# Substitutions in a minibinder against an unannotated Lentimonas protein

The target was an unannotated protein, or possibly one domain of it, from unclassified Lentimonas.

Target sequence: MCFSASADEHGHEHEDTPLAEEMSAMGKPFKMLSRTFKKTPDPAKNAEYVAWAETFLKHTKLSAQYTPALVEKLEPAEQKKMEAAYQVAIKESVKTAEQLVVALKAEDYATAKKLLADLNSQKKKGHGKFQEDED

Starting minibinder sequence: SPPSPEEREEIRRVLDEIIELWIVNNYSERRIRNVFRRVVREMREQGLSEEMKRAAIEIFEELLEEAVIKEEDKEKLLKLLKEALAAN

Computed backbone of the complex, before any changes:
């Protein structure tokens, strides 16, 4: 008996913008941290957790330098509003990622797990507002 | 009849993959609903007892308890599984 949840996973996003590249680069460290923190993390591997969080933070900060592709197609007043909303959202994610690095350096795994859940929620919200992701 | 240990492990693997689609692949609620419908349809084609439905829910509750997501999203995902199990 064999079941699969991941059938037809080859629908690639077509975004090649610098923002899309930064978002893609955040994916692997976020995946590795999320998988690790489903279970009790091994403190002996903490340097690896810190490195993943620092990579995530680096690319989140770089994302702040760009404007979402959707903004370019809006009327000027709507562009300004969307850019402001994006900057608020990305700065919140930078702050959360900074706190994650601090928590991991302190080996405060309860706090780190909470911050990862916060980042997941922020990703869901941001993806719905600033990026087309439905097929 | 109750699922065998092998069947329980397969159910766990599939349900854990769905959680990863939510977290890592950032699947929308609509896409996750469709994934659950497909998975449950495949389970029905192979024989889906009430005991297997109950086991799937229990396993998913265990996986969600440890998942790195907010409680409101855990409730949402569990509801989607239950809807798929109840549907045709």
């Amino acid at each position: 008996m064999c079941f699969s949840a991941s059938a037809d996973e080859h629908g690639h996003e077509h975004e090649d913008t610098p923002l899309a590249e930064e978002m893609s680069a955040m994916g692997k460290p976020f995946k590795m941290l999320s998988r690790t923190f489903k279970k009790t993390p091994d403190p002996a591997k903490n340097a690896e957790y810190v490195a993943w969080a620092e990579t995530f933070l680096k690319h989140t900060k770089l994302s702040a330098q760009y404007t979402p592709a959707l903004v370019e197609k809006l009327e000027p007043a709507e562009q300004k509003k969307m850019e402001a909303a994006y900057q608020v959202a990305i700065k919140e994610s930078v702050k959360t990622a900074e706190q994650l690095v601090v928590a991991l350096k302190a080996e405060d795994y309860a706090t780190a797990k909470k911050l990862l859940a916060d980042l997941n929620s922020q990703k869901k919200k941001g993806h719905g507002k600033f990026q087309e992701d439905e097929d | 009849s109750p699922p065998s240990p092998e069947e329980r492990e397969e159910i766990r693997r599939v349900l854990d993959e769905i959680i990863e689609l939510w977290i890592v692949n950032n699947y929308s609620e609509r896409r996750i609903r469709n994934v659950f419908r497909r998975v449950v349809r495949e389970m029905r084609e192979q024989g889906l007892s009430e005991e297997m439905k109950r086991a799937a829910i229990e396993i998913f509750e265990e996986l969600l308890e440890e998942a790195v997501i907010k409680e409101e999203d855990k409730e949402k995902l569990l509801k989607l599984l239950k809807e798929a199990l109840a549907a045709n």

All structures and binding effects described here were predicted by computation, not measured.

## Glutamate 17 to serine, isoleucine 23 to leucine, serine 28 to glycine

Relative to the starting design, these three substitutions were predicted to weaken association with the target. In the binder's first helix, Glu17 had hydrogen-bonded to the backbone of target Ala5, while Ile23 had only grazed target Phe30, Ser34, Asn120 and Lys123. Binder Ser28, in the following loop, had lain near target Glu134. The candidate could not be placed reliably, and no single substitution could be blamed.

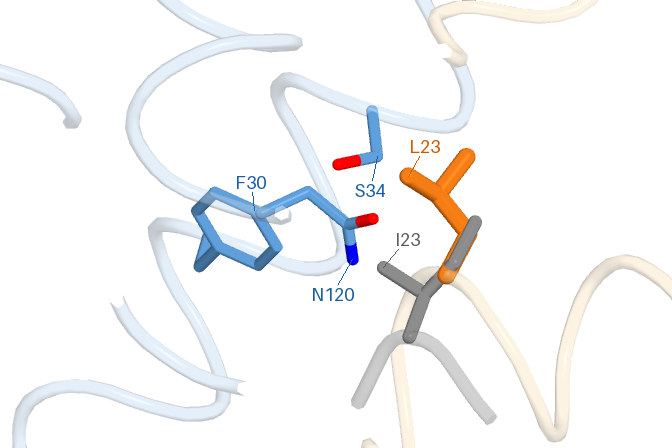
Isoleucine 23 to leucine beside target Phe30, Ser34 and Asn120, with the old side chain gray, the new one orange and target residues blue. In every panel, a dashed line is a polar contact in that particular model; a bond that most other predictions lack is treated as absent in the text.

## Methionine 43 to tyrosine

With methionine 43 changed to tyrosine, the predicted interface was about as good as that of the starting design. Met43, in the binder's second helix, had packed against target Phe3, whereas the tyrosine made no lasting contact. That packing therefore appeared to contribute little.

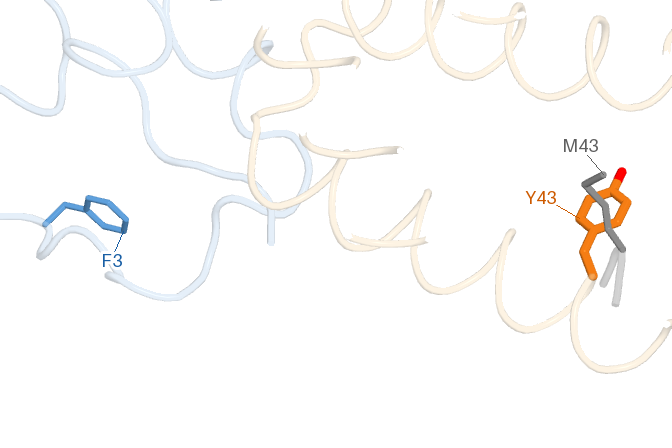
Methionine 43 to tyrosine, shown with target Phe3.

## Isoleucine 18 to lysine, glutamate 20 to isoleucine, glutamate 66 to alanine

Our model estimated that these substitutions together greatly diminished binding. In the binder's first helix, Ile18 had packed against target Ala5, and Glu20 had formed a salt bridge with target Arg35. Binder Glu66, in the third helix, had hydrogen-bonded through its backbone to target Lys113. No dependable binding arrangement emerged. Losing the salt bridge or putting a charge at a hydrophobic position could each have been responsible.

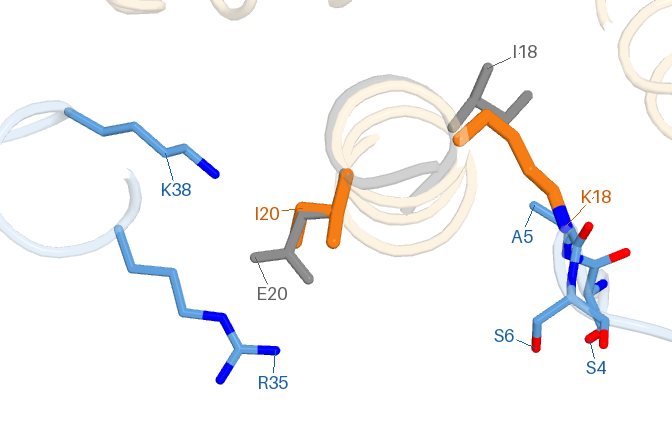
Glutamate 20 to isoleucine and isoleucine 18 to lysine, laid onto the earlier pose, with target Ser4, Ala5, Ser6, Arg35 and Lys38.

## Glutamate 10 to aspartate, valine 14 to tryptophan, glutamate 17 to alanine

With these three substitutions in the first helix, predicted engagement with the target remained about steady. Binder Glu10 and Val14 had packed against target Phe3, and Glu10 and Glu17 had hydrogen-bonded to the backbones of target Phe3 and Ala5, respectively. None of the replacements kept a stable contact, again suggesting that the target's N-terminal segment mattered little.

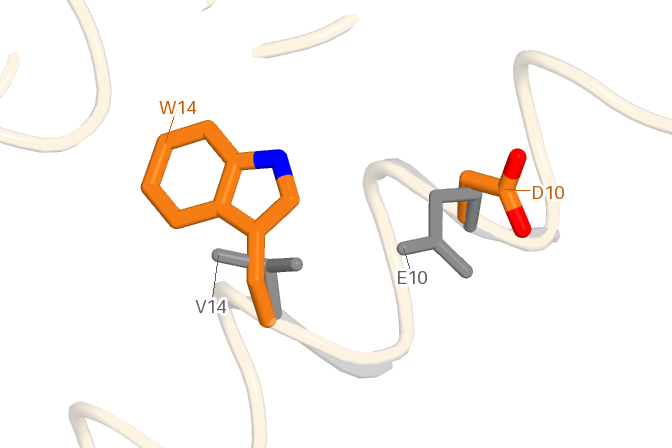
Glutamate 10 to aspartate and valine 14 to tryptophan, with the old binder laid onto the new pose and no target residue close enough to draw.

## Alanine 67 to proline

Compared with the starting design, still the best so far, alanine 67 to proline sharply weakened the predicted association. Binder Ala67, in the loop after the third helix, had only brushed target Lys113, and the candidate had no reliable placement. Proline restricts the backbone and lacks an amide hydrogen, so it may have distorted the loop that presented binder Val68 to the target.

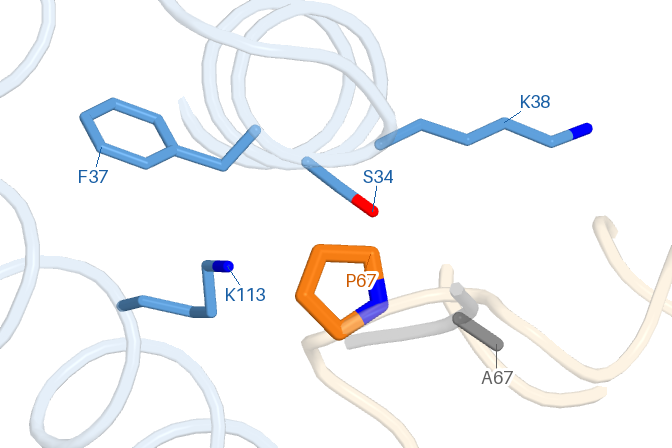
Alanine 67 to proline, shown with target Ser34, Phe37, Lys38 and Lys113.

## Lysine 70 to isoleucine

The predicted interface with lysine 70 changed to isoleucine was far better than that of the best design so far. Lys70, in the same binder loop, had packed against target Asp118 and Ser121 and formed a salt bridge with Asp118, but it also lay near the like charge of target Lys114. Isoleucine instead packed against target Ala117 and Ser121. Removing the repulsion and covering these small helical residues with a hydrophobic side chain plausibly outweighed the lost salt bridge.

Elsewhere, binder Glu10 and Arg31 gained packing against target Met1 and Asp135, respectively, and binder Arg38 paired with target Asp8. The substitution was carried forward.

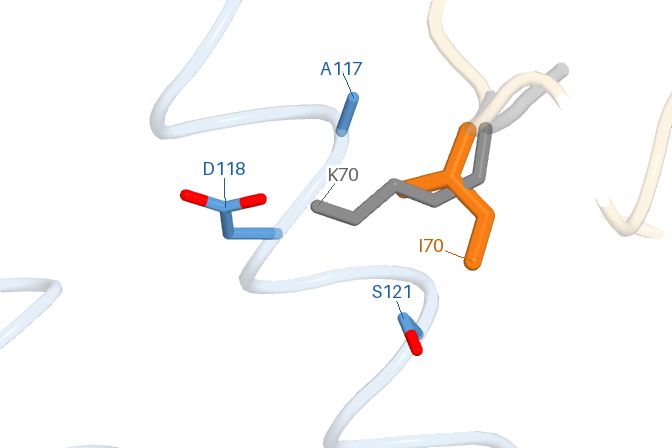
Lysine 70 to isoleucine, shown with target Ala117, Asp118 and Ser121.

## Asparagine 25 to aspartate, glutamate 66 to glycine, lysine 74 to arginine

Our model estimated that this combination boosted binding over the Ile70 design. Binder positions 25 and 74, in the first and fourth helices, made no persistent target contact before or after, and Gly66 kept the backbone hydrogen bond to target Lys113. Binder Tyr27 lost its contacts with target Glu9, and binder Arg30 lost a hydrogen bond to the backbone of target Asp135. The contacts did not explain the gain, and all three substitutions were carried forward together.

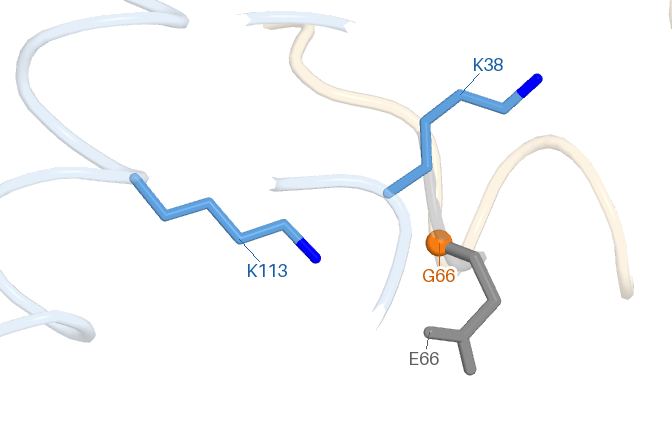
Glutamate 66 to glycine, shown with target Lys38 and Lys113.

## Arginine 38 to valine, valine 68 to tyrosine

This candidate's predicted engagement fell far below that of the best design so far. Binder Arg38, in the second helix, had by then no steady target contact, whereas binder Val68 had packed among target Ser34, Phe37, Leu116 and Ala117. The candidate could not be docked with confidence. Tyrosine may have been too bulky for this largely hydrophobic site, although its effect was not isolated.

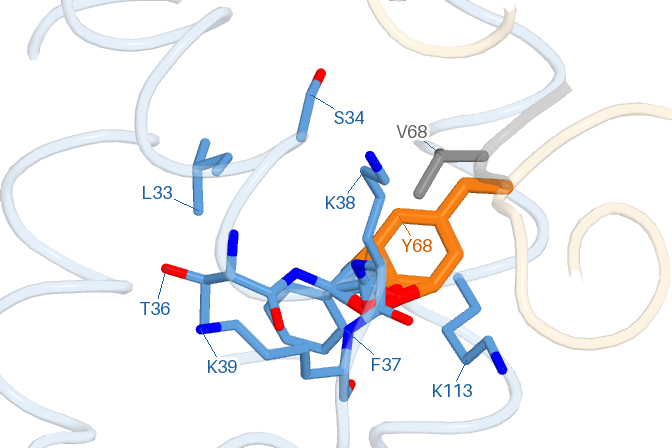
Valine 68 to tyrosine, shown with target Leu33, Ser34, Thr36, Phe37, Lys38, Lys39 and Lys113.

## Glutamate 42 to glutamine

Relative to the best design so far, glutamate 42 to glutamine left the predicted association essentially unaltered. Glu42, in the binder's second helix, had made only marginal contact with target Phe3. Glutamine hydrogen-bonded to the backbone of target Ser4, but this bond to the N-terminal segment brought no evident benefit, and the substitution was not kept.

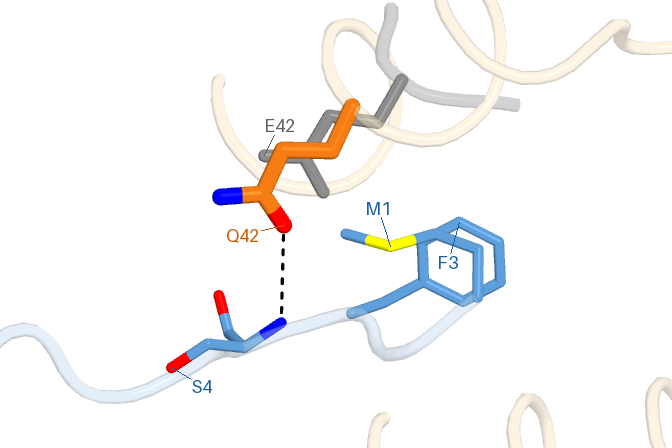
Glutamate 42 to glutamine, shown with target Met1, Phe3 and Ser4.

## Valine 24 to isoleucine, isoleucine 69 to leucine

With these two substitutions, the predicted interface was better than that of the best design so far. Val24, in the binder's first helix, had packed against target Lys31, and the longer isoleucine also reached target Arg35. Binder loop position 69 remained only lightly in touch with target Ala117 and Asn120. Binder Glu20 gained a salt bridge with target Lys38 but lost packing against Arg35, and binder Val68 lost packing against target Ala117.

Wider coverage of the nonpolar stems of Lys31 and Arg35 may have helped, as may the new salt bridge, but neither substitution was tested alone. Both were carried forward.

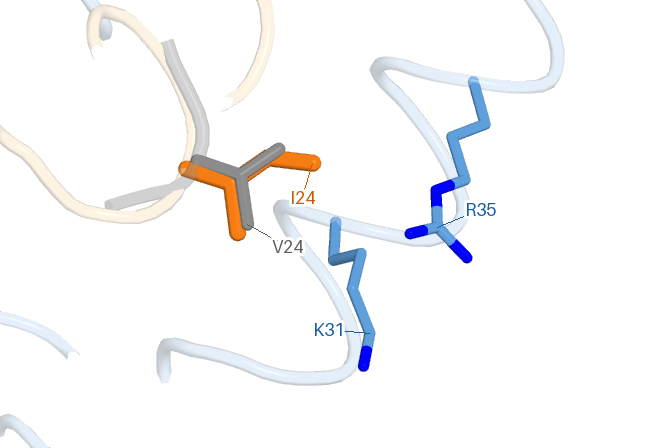
Valine 24 to isoleucine, shown with target Lys31 and Arg35.

## Isoleucine 24 to valine, asparagine 26 to tyrosine

Our model estimated that this pair diminished binding severely. Back as valine, binder residue 24 no longer reached target Arg35. Binder Asn26, in the first loop, had hydrogen-bonded to target Lys124 and packed against His127. Tyrosine still met His127 but bonded to and packed against target Lys123 instead.

The binder shifted: its Trp22 and Ile23 lost backbone hydrogen bonds to target Lys124 and Lys123, respectively, and Ile23 gained one to target Asn120. Because earlier designs had accommodated Val24, the bulky tyrosine was the likelier source of this disruption.

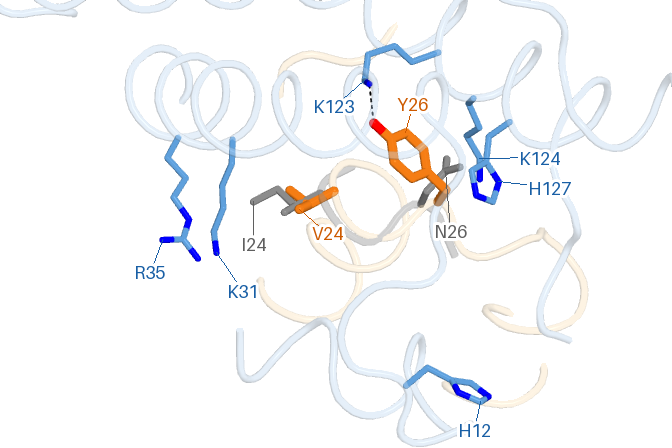
Asparagine 26 to tyrosine and isoleucine 24 to valine, shown with target His12, Lys31, Arg35, Lys123, Lys124 and His127.

## Arginine 30 to alanine

With arginine 30 changed to alanine, predicted engagement stayed about level with the best design so far. In that design, Arg30 of the binder's second helix was again hydrogen-bonded to the backbone of target Asp135, and alanine made no stable contact. This bond had come and gone between designs and appeared dispensable. The substitution was not kept.

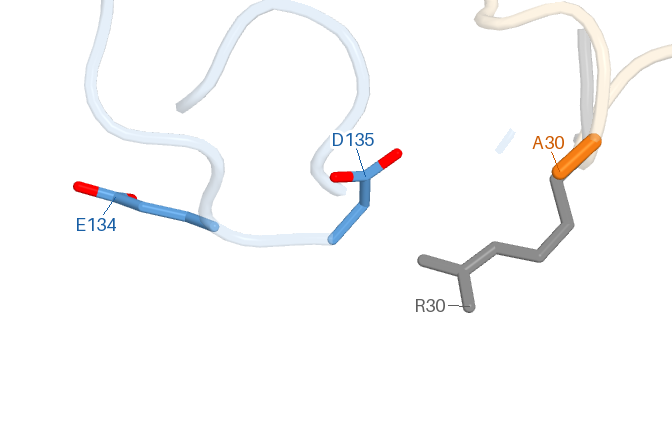
Arginine 30 to alanine, shown with target Glu134 and Asp135.

## Isoleucine 23 to leucine

Relative to the best design so far, isoleucine 23 to leucine on its own weakened the predicted association. Binder Ile23 had packed against target Asn120 and hydrogen-bonded through its backbone to Lys123. Leucine kept both contacts and added target Phe30, but the binder shifted. Its Ile24 exchanged target Arg35 for Phe30, and its Val68 regained target Ala117.

Despite the added packing, leucine's different branching apparently seated the helix less well. The same substitution may have contributed to the first candidate's predicted decline.

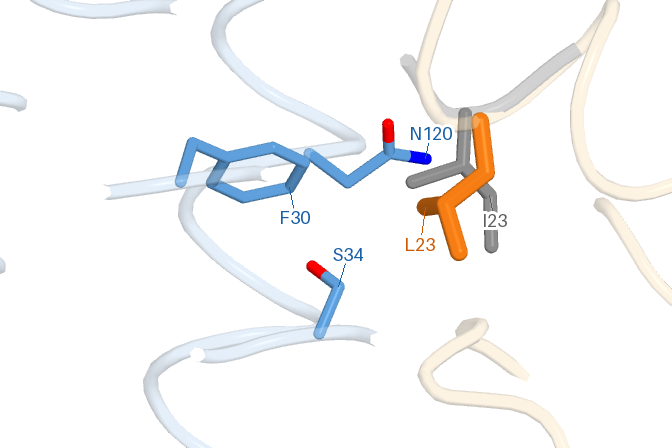
Isoleucine 23 to leucine, shown with target Phe30, Ser34 and Asn120.

## Aspartate 16 to glutamate, glutamate 20 to leucine, valine 68 to leucine

The predicted interface of this candidate was far worse than that of the best design so far. In the binder's first helix, Asp16 had formed a salt bridge with target Lys38, and Glu20 with both Arg35 and Lys38. Binder Val68 had packed against target Ser34, Phe37, Lys113 and Leu116. No trustworthy placement was found. The lost charge at position 20 and crowding at position 68 were both plausible causes.

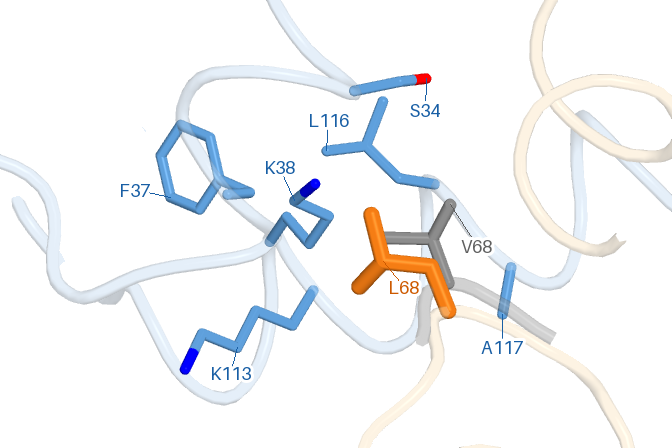
Valine 68 to leucine, shown with target Ser34, Phe37, Lys38, Lys113, Leu116 and Ala117.

## Aspartate 16 to glutamate, glutamate 20 to serine, arginine 31 to phenylalanine

Our model estimated that these substitutions greatly diminished binding. Besides altering both acidic partners of target Lys38, they removed binder Arg31, which had reached from the second helix to pack against and form a salt bridge with target Asp135. The binding arrangement was again uncertain. Every candidate lacking Glu20 had fared much worse, consistent with a need for its negative charge, although each carried other substitutions.

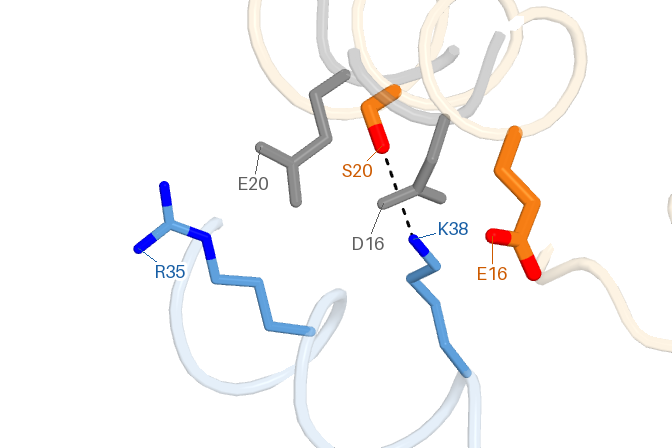
Glutamate 20 to serine and aspartate 16 to glutamate, shown with target Arg35 and Lys38.

## Serine 28 to asparagine

With serine 28 changed to asparagine, predicted engagement dropped far below that of the best design so far. Binder Ser28 had hydrogen-bonded to target Glu134, whereas asparagine merely grazed Asp135. Binder Arg30 gained a salt bridge with target Asp135, and binder Ile24 lost its packing against target Arg35. Serine's short hydroxyl side chain probably suited this loop position, a reading also compatible with the first candidate, which carried glycine here.

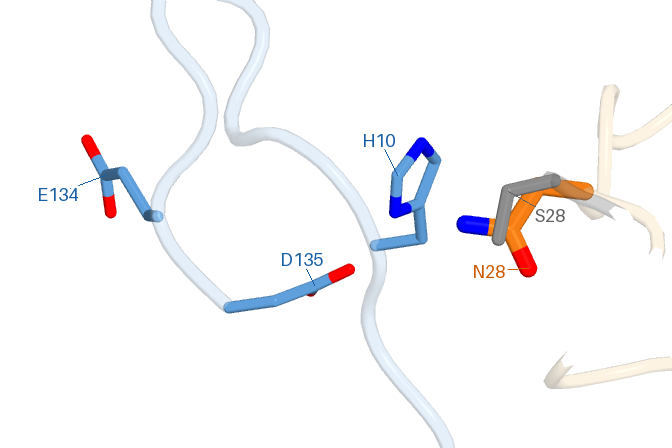
Serine 28 to asparagine, shown with target His10, Glu134 and Asp135.

## The best design and what the predictions favored

The best design overall was the candidate that introduced Ile24 and Leu69. It also carried Asp25, Gly66, Ile70 and Arg74. Its interface was modelled with confidence, and its predicted binding was far better than that of the starting design.

Final sequence: SPPSPEEREEIRRVLDEIIELWIIDNYSERRIRNVFRRVVREMREQGLSEEMKRAAIEIFEELLEGAVLIEEDREKLLKLLKEALAAN

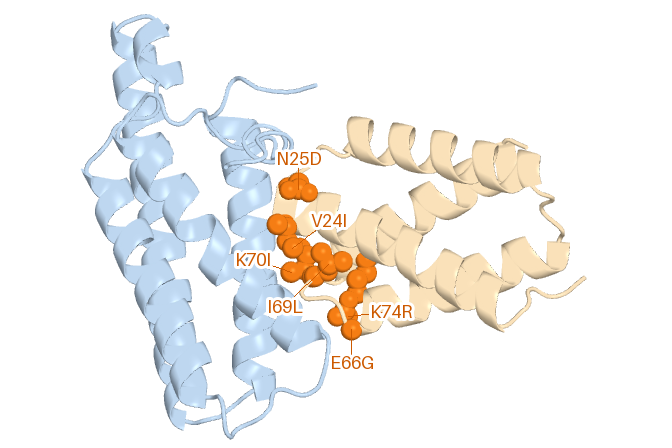
The final complex, with the target pale blue, the binder pale orange and side chains that differ from the start as orange spheres.

The predictions favored compact, branched hydrophobic side chains against the target's helices. The clearest case was binder Ile70, in place of lysine, against target Ala117 and Ser121. Binder Ile23 was preferred over leucine beside target Asn120. Evidence from combined substitutions supported binder Ile24 across target Lys31 and Arg35, and binder Val68 beside target Phe37 and Leu116.

Around this packing, the favored design placed acidic Glu20 opposite target Arg35 and Lys38, with Asp16 also meeting Lys38. Its small polar Asn26 and Ser28 bonded to target Lys124 and Glu134, respectively, and its Arg31 paired with target Asp135. The binder's backbone hydrogen-bonded to target Lys113, Lys123 and Lys124.

The predictions disfavored proline at binder position 67, asparagine at 28 and, less certainly, larger side chains at 26 or 68 and loss of the charge at 20. Contacts with the target's N-terminal segment, or from binder Arg30, made little predicted difference.